**Client:** The target is protein FAM33A from Caerostris, possibly just one domain of it: MYKNRKRNFQHLVQLIEEIESTFLYASNSFDCLRQELNAHTSLDPEKLTACDCRVREQDSKTLLKVLQEHRKMTEELKELCKMIVCEVKDYNHPALLNRQKDINLKITELLDNLSHEELQVDQYQIKLFRQISSTIAKSE

The starting binder is a nanobody: EVQLVESGGGLVQAGGSLRLSCVASGIDVDEDLMAWYRQPPGNERDWVATIFKSLKLYADSVKGRFTVSRDNAKNTLYLQMNSLEPEDTATYYCWDSDNDIWGQGTLVTVSS

Computed backbone of the complex, before any changes:
Amino acid sequence: MYKNRKRNFQHLVQLIEEIESTFLYASNSFDCLRQELNAHTSLDPEKLTACDCRVREQDSKTLLKVLQEHRKMTEELKELCKMIVCEVKDYNHPALLNRQKDINLKITELLDNLSHEELQVDQYQIKLFRQISSTIAKSE
Amino acid sequence: EVQLVESGGGLVQAGGSLRLSCVASGIDVDEDLMAWYRQPPGNERDWVATIFKSLKLYADSVKGRFTVSRDNAKNTLYLQMNSLEPEDTATYYCWDSDNDIWGQGTLVTVSS
Repeated sequence: MYKNRKRNFQHLVQLIEEIESTFLYASNSFDCLRQELNAHTSLDPEKLTACDCRVREQDSKTLLKVLQEHRKMTEELKELCKMIVCEVKDYNHPALLNRQKDINLKITELLDNLSHEELQVDQYQIKLFRQISSTIAKSE
Repeated sequence: EVQLVESGGGLVQAGGSLRLSCVASGIDVDEDLMAWYRQPPGNERDWVATIFKSLKLYADSVKGRFTVSRDNAKNTLYLQMNSLEPEDTATYYCWDSDNDIWGQGTLVTVSS
């Protein structure tokens, strides 16, 4: 069976550097998105009209889609980072291995944060729906 | 038989553009980790760009000028090269990391 070392050492270093650079961009993009999410969910649905709740429900769907796109990209970055781990170990280069482990942890933390924000948006949508339903019931 | 065939190389003026193609046969390269390398005359093979699923990674020397892409329907990897410089003169190779297969290369010559 053909057994092959898929990447030379220079290519592994380049991949790790690009993974780190891509992570930094993704992390900065998430920080900006989280500020928008915080502003969006800061208004209590019980203090909004049904019309305002319907508008915010649409905005929530858009923000959730953006979050899901960020998560997909970050998952692909994690897959790439994990895929090279065996080759990094084979070179027996402790500094490079530590660098790969560190960026893998950072990517995992970003994924956890993205999942948390998705849950927050989902729960906010439930509150918006409850407010809309409550308003309709009272007008009858 | 698994094969990668590059094409699209040629002579171009500095500042010009070329698009290289790498057609895969005998394998499905969808979602494979694939890369472009180049070998300048008399020099070692250098990394240019990598694609993995939707991720695209570039060497600093080509960032902003080159774009890697993939067309799954044609089982083809592309390298769009813009703002070409004489230092981009090289034989360009397509590599499928998952299968460890190289193409035969396509020559790009950039004249000043």

How does it sit?

**Consultant:** Against the target's helices. Numbering is sequential along each chain, not by an antibody scheme. Binder Leu33 in CDR1 and Phe52, Lys53, Ser54 and Leu55 in CDR2 cover the target from Glu76 to Met83. Binder Tyr37, Trp47, Leu57 and Trp95 meet a second stretch, from Arg7 to Glu18. All structures and binding outcomes here are computed, not measured.

**Client:** The first candidate is Ser54→Tyr + Ser97→Trp. Ser54 hydrogen-bonds to target Glu76, while Ser97, in CDR3, has no steady partner. Would the binder hold more firmly?

**Consultant:** No, less firmly, by prediction, and no reliable pose emerges. Either bulky ring might be responsible. The starting design remains our reference, the best so far.

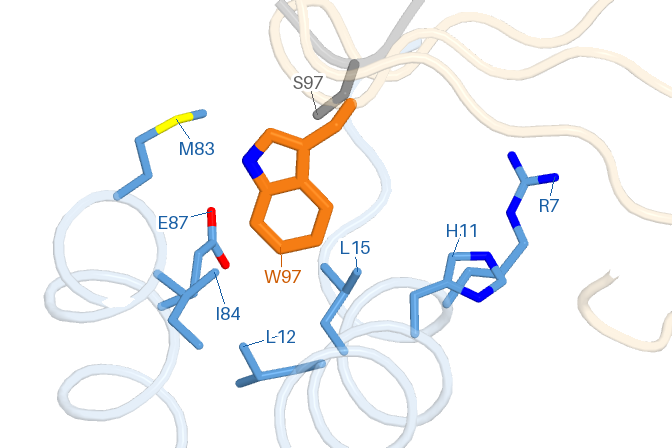
Ser97→Trp near target Leu15, Met83 and Ile84, with the old side chain gray, the new one orange and target residues blue. Only one of the repeated predictions is pictured each time, with dashes for its possible hydrogen bonds; the text counts only contacts that most of the models share.

**Client:** Binder Asp32 has no steady contact, and Leu57 rests on target Glu18. If we swap in Asp32→His + Leu57→Met, is the hold any different?

**Consultant:** Yes, it is predicted to be far better. His32 finds no partner, but Met57 reaches target Glu18, Ile19 and Leu80. Flexible methionine may fit better between the helices, though removing a negative charge near an acidic target could also help. Both mutations enter the reference.

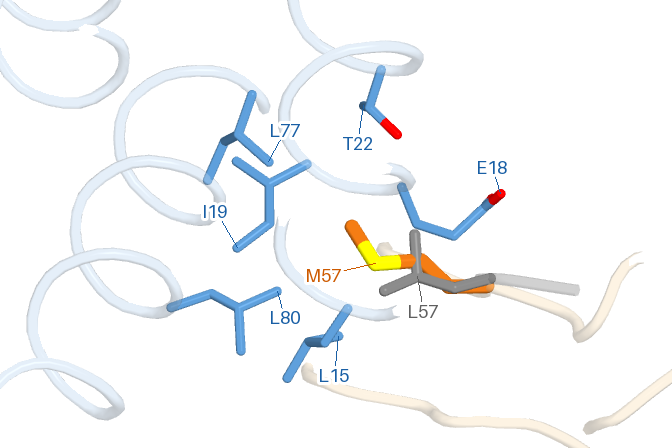
Leu57→Met near target Glu18, Ile19 and Leu80.

**Client:** Does Thr50→Ser + Phe52→Leu make the association less stable? Thr50 grazes target Leu15, and Phe52 lies against target Glu79, Leu80 and Met83.

**Consultant:** Yes, far less stable in the model, with no dependable placement. Both side chains shrink, and losing the ring's broad surface is a plausible cause.

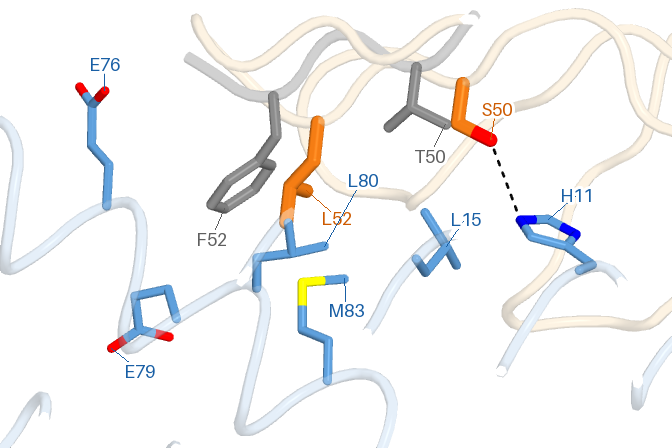
Thr50→Ser + Phe52→Leu near target Leu15, Glu79, Leu80 and Met83.

**Client:** Would Leu33→Ile + Ser54→Met give a firmer grip? Leu33 now touches target Leu80, and Ser54 hydrogen-bonds to target Glu76.

**Consultant:** No, the expected grip is weaker. Ile33 touches target Leu15, Leu80 and Met83. Met54 meets target Lys72 and Glu76, keeping only the backbone hydrogen bond to the latter. The extra packing may not repay the lost hydroxyl, although isoleucine's branching could matter too.

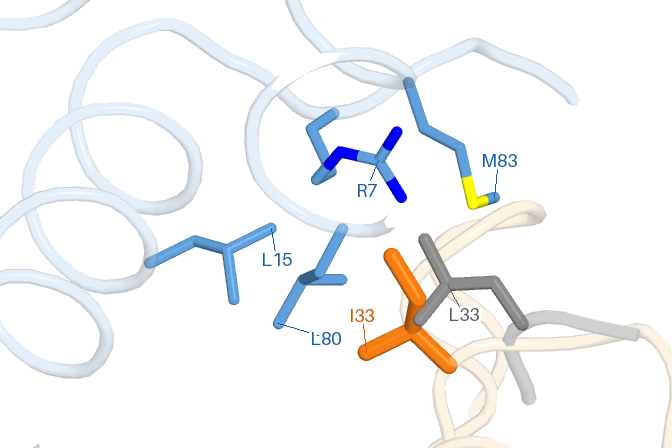
Leu33→Ile near target Leu15, Leu80 and Met83.

**Client:** Binder Lys53 leans on target Glu76 and forms a salt bridge with Glu79, while binder Asp98 brushes target Met83. Does Lys53→Arg + Asp98→Ser change the hold?

**Consultant:** Yes, the predicted hold drops sharply, and the pose is uncertain. Arginine keeps the positive charge and Asp98 has little contact to lose, so the contacts don't explain this.

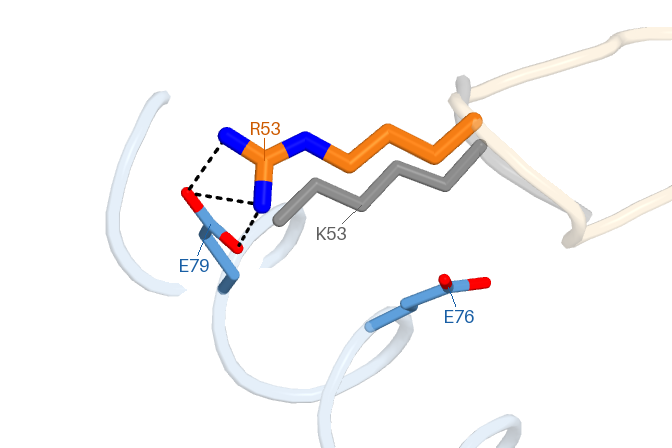
Lys53→Arg near target Glu76 and Glu79.

**Client:** Does Leu33→Tyr + Lys53→Arg destabilize the complex? It changes the leucine on target Leu80 and the lysine paired with target Glu79.

**Consultant:** Yes, computed stability is far lower, with no convincing pose. Tyrosine may be too large for the leucine's space, but its effect can't be separated from the arginine's.

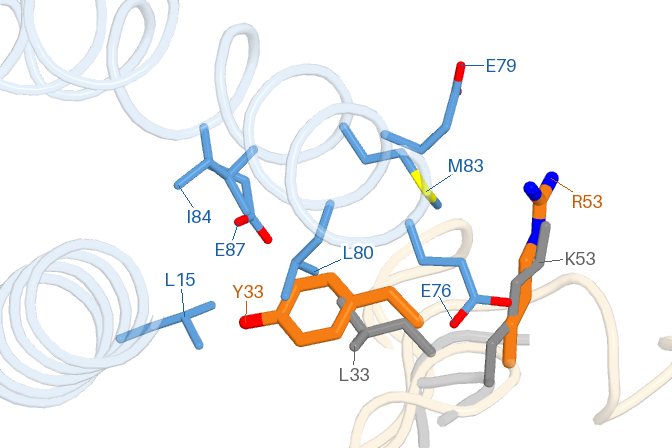
Leu33→Tyr + Lys53→Arg near target Glu79, Leu80 and Met83.

**Client:** Binder Leu55 nestles against target Glu76, Leu77 and Leu80, and binder Tyr58 skims target Glu18. Would Leu55→Phe + Tyr58→Leu hold more firmly?

**Consultant:** No, far less firmly, according to the prediction, which can't place the binder reliably. The ring may fit poorly where leucine sits, or Tyr58 may help support the loop.

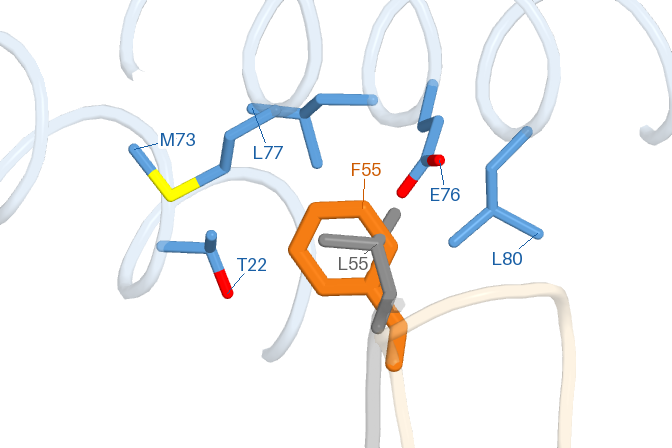
Leu55→Phe near target Glu76, Leu77 and Leu80.

**Client:** If we swap in Lys53→Met + Leu55→Arg, is binding different? Lys53 pairs with target Glu79, and Leu55 touches target Leu77 and its neighbors.

**Consultant:** Yes, modelled binding is far weaker, with no trustworthy pose. Methionine can't form the salt bridge, and arginine brings charge to a largely greasy patch. Either could be costly.

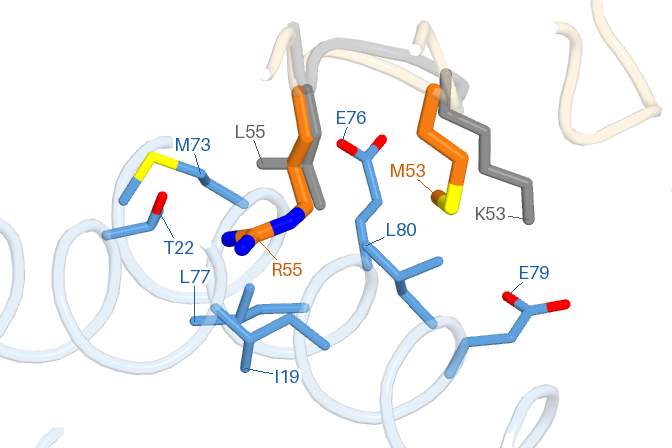
Lys53→Met + Leu55→Arg, laid onto the reference pose, near target Leu77, Glu79 and Leu80.

**Client:** Is the association less stable with Phe52→Leu + Leu55→Pro? Both original residues touch target Leu80 and the helix around it.

**Consultant:** Yes, it is expected to be far less stable, and its geometry is unresolved. Leucine offers less surface than phenylalanine, and proline restricts the backbone, possibly distorting CDR2.

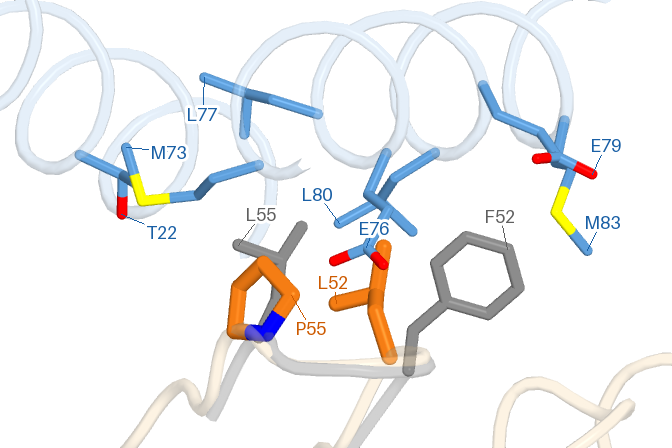
Phe52→Leu + Leu55→Pro, laid onto the reference pose, near target Leu77, Leu80 and Met83.

**Client:** Would Ser97→Phe + Asp98→Gln tighten the hold? Ser97 has no lasting contact, and Asp98 only brushes target Met83.

**Consultant:** Yes, the predicted hold is firmer. Phe97 settles among target Leu12, Leu15, Met83, Ile84 and Glu87, and Gln98 rests on target Met83. The pose shifts: binder Trp102 gains target His11, while binder Met57 leaves target Leu80. Covering a hydrophobic patch across both helices probably helps, though neither mutation is tested alone. Both join the reference.

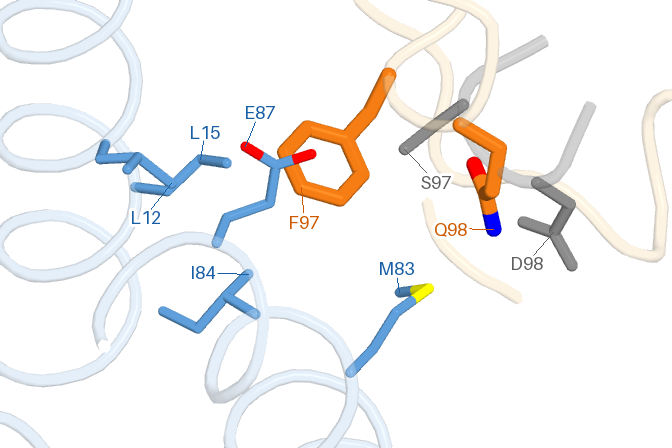
Ser97→Phe + Asp98→Gln near target Leu12, Leu15, Met83, Ile84 and Glu87.

**Client:** Does Lys53→Arg + Ser54→Thr alter the hold? Those positions supply the salt bridge to target Glu79 and hydrogen bonds to target Glu76.

**Consultant:** Not really; the prediction is about the same. Arg53 keeps the bridge and Thr54 the hydrogen bonds, while binder Asp100 gains a hydrogen bond to target Asn8. Preserving charge and hydroxyl seems sufficient here, so arginine's earlier losses may reflect its partner mutations or the older reference. Neither mutation is kept.

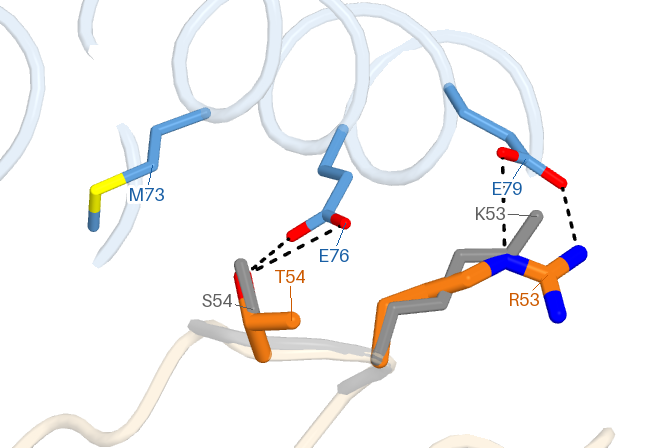
Lys53→Arg + Ser54→Thr near target Glu76 and Glu79.

**Client:** Binder Phe52 still covers target Glu79, Leu80 and Met83, and binder Met57 touches target Glu18. Does Phe52→Ile + Met57→Leu reduce stability?

**Consultant:** Yes, computed stability falls steeply, leaving no clear pose. This removes the ring at 52 and undoes part of an earlier gain, so both changes may cost packing.

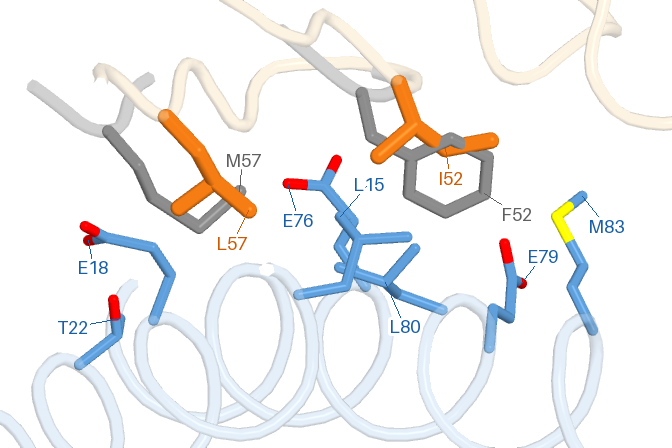
Phe52→Ile + Met57→Leu near target Glu18, Leu80 and Met83.

**Client:** Would Ser54→Ala + Met57→Arg bind more firmly? Ser54 bonds to target Glu76, and Met57 lies against target Glu18.

**Consultant:** No, far less firmly in the model, without a credible pose. Alanine lacks the hydroxyl, and arginine may fit poorly despite the nearby glutamate.

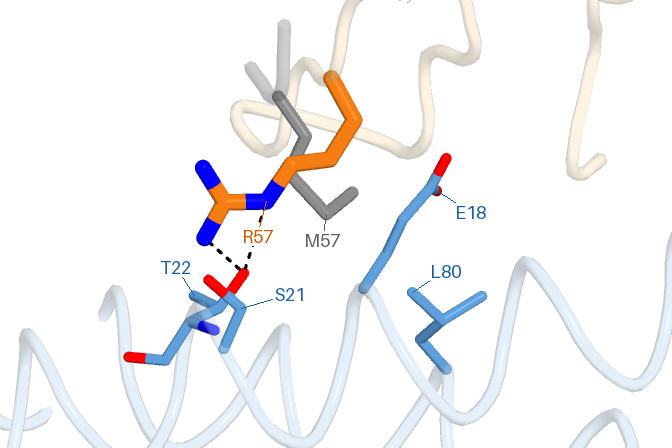
Met57→Arg near target Glu18, Ser21 and Thr22.

**Client:** Binder Phe52 and Gln98 both touch target Met83, with Phe52 also on target Glu79 and Leu80. Does Phe52→Trp + Gln98→Asp make a difference?

**Consultant:** Yes, it loses much of its predicted hold. Trp52 keeps the same partners, and Asp98 makes a backbone hydrogen bond to target Arg7. But binder Tyr37, Lys53 and Leu55 lose their packing against target His11, Glu76 and Met73, respectively. The larger ring may displace its neighbors, or the restored charge may be unfavorable.

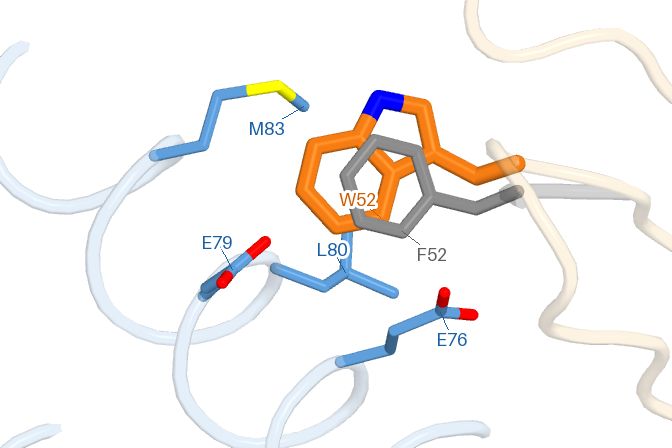
Phe52→Trp near target Glu79, Leu80 and Met83.

**Client:** Does Ser54→Lys + Phe97→Tyr weaken the association? Ser54 bonds to target Glu76, and Phe97 fills the patch around target Leu12 and Ile84.

**Consultant:** Yes, the modelled association is far weaker. Lys54 keeps only the backbone hydrogen bond to target Glu76 and sits against target Lys72, a like charge. Tyr97 hydrogen-bonds to target Arg7 and Glu87 but loses Leu12. Repulsion, the missing serine hydroxyl or a polar group in the greasy patch could outweigh the new bonds.

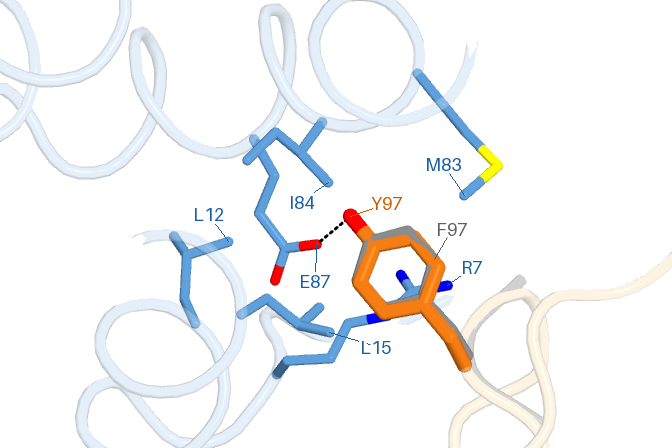
Phe97→Tyr near target Arg7, Leu12, Ile84 and Glu87.

**Client:** Binder Lys53 pairs with target Glu79, and binder Trp95 now rests on target His11. Would Lys53→Asn + Trp95→Ser grip more firmly?

**Consultant:** No, the expected grip is far looser. Asn53 touches target Glu76 but has no salt bridge, and Ser95 hardly reaches target Arg7. The binder shifts, and its Trp47 and Thr50 lose hydrogen bonds to target Glu18. Losing charge and aromatic bulk together probably unsettles it.

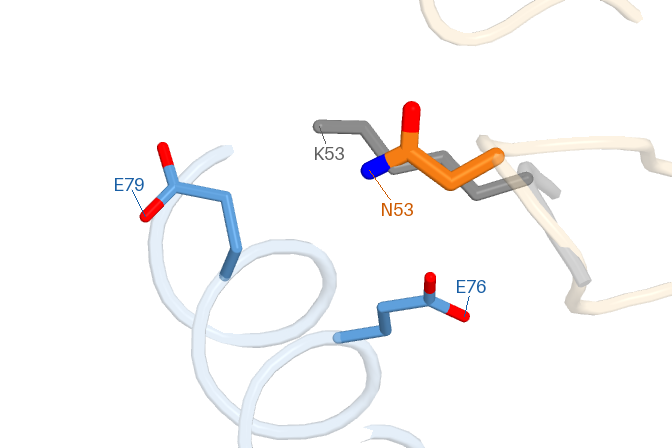
Lys53→Asn near target Glu76 and Glu79.

**Client:** If we swap in Met57→His + Asp100→Thr, does the hold change? Met57 contacts target Glu18, and Asp100 just grazes target Asn8.

**Consultant:** Yes, it is predicted to be far poorer, and the placement is doubtful. A rigid, polar ring may be a poor substitute for methionine, though Thr100 could contribute.

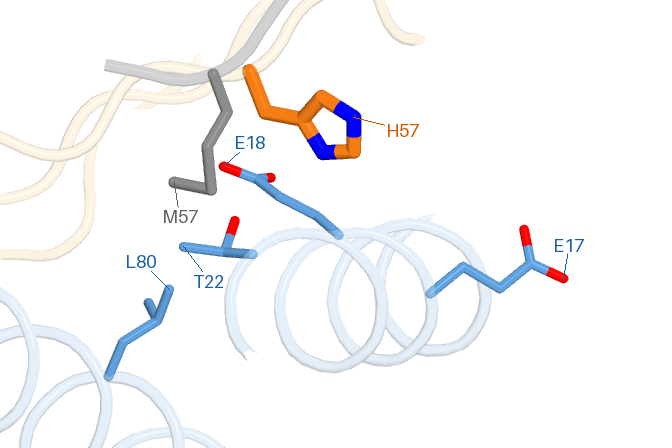
Met57→His near target Glu17, Glu18 and Thr22.

**Client:** Does Leu55→Phe + Gln98→Val make the complex less stable? Leu55 now touches target Met73, Glu76 and Leu77, and Gln98 touches target Met83.

**Consultant:** Yes, far less stable, as computed. Both positions keep their partners, and Phe55 adds target Thr22. Yet the pose shifts: despite some new contacts elsewhere, binder Tyr37 loses target His11 and binder Trp47 loses target Glu18. The bigger ring may push the binder out of position, although valine's role is unresolved.

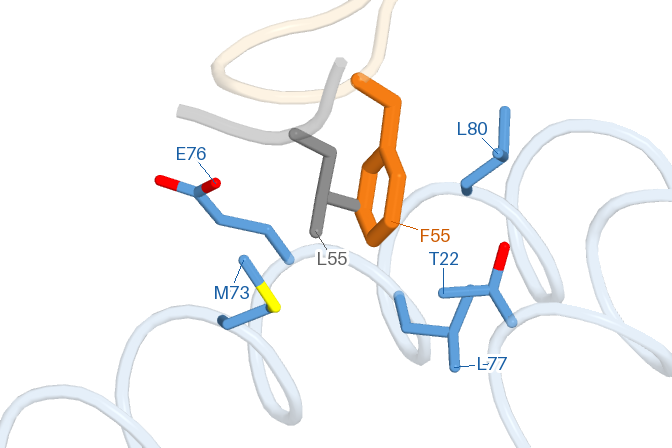
Leu55→Phe near target Thr22, Met73, Glu76 and Leu77.

**Client:** Which design comes out best overall?

**Consultant:** The one carrying Asp32→His + Leu57→Met + Ser97→Phe + Asp98→Gln. It is predicted to bind far better than the start, with moderate confidence in its interface. Its sequence is: EVQLVESGGGLVQAGGSLRLSCVASGIDVDEHLMAWYRQPPGNERDWVATIFKSLKMYADSVKGRFTVSRDNAKNTLYLQMNSLEPEDTATYYCWDFQNDIWGQGTLVTVSS

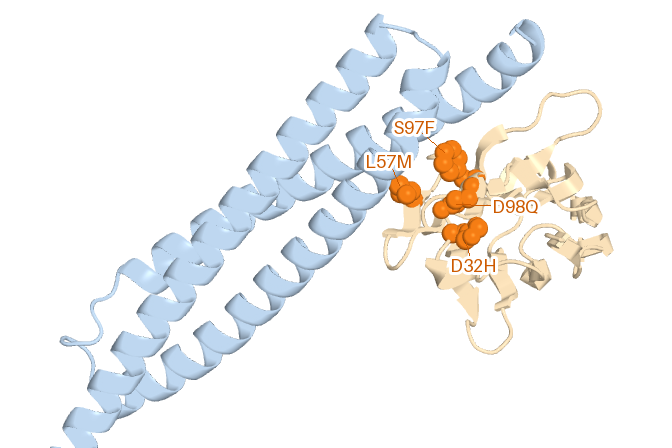
The whole final complex, with the target pale blue, the binder pale orange and side chains that differ from the start as orange spheres.

**Client:** So what does this target want from a binder?

**Consultant:** The predictions favor closely fitted hydrophobic side chains across both helices: binder Leu33 and Phe52 on target Leu80 and Met83, binder Leu55 on target Met73 and Leu77, and binder Phe97 among target Leu12, Leu15 and Ile84. Flexible Met57 and neutral Gln98 accompany the binder's gains, as does His32, which has no steady contact.

Around that core, they favor a positive residue at binder position 53 for target Glu79 and a small hydroxyl side chain at 54 for target Glu76. Binder Trp47 and Thr50 hydrogen-bond to target Glu18, while the aromatic binder residues Tyr37, Trp95 and Trp102 meet target His11.

They disfavor candidates that shrink or enlarge the binder's Phe52, put a ring or charge at 55 or 57, strip the charge from 53, or place a long side chain at 54. Because the mutations come in pairs, these preferences are inferences, and a new contact is best judged by what the rest of the interface gives up for it.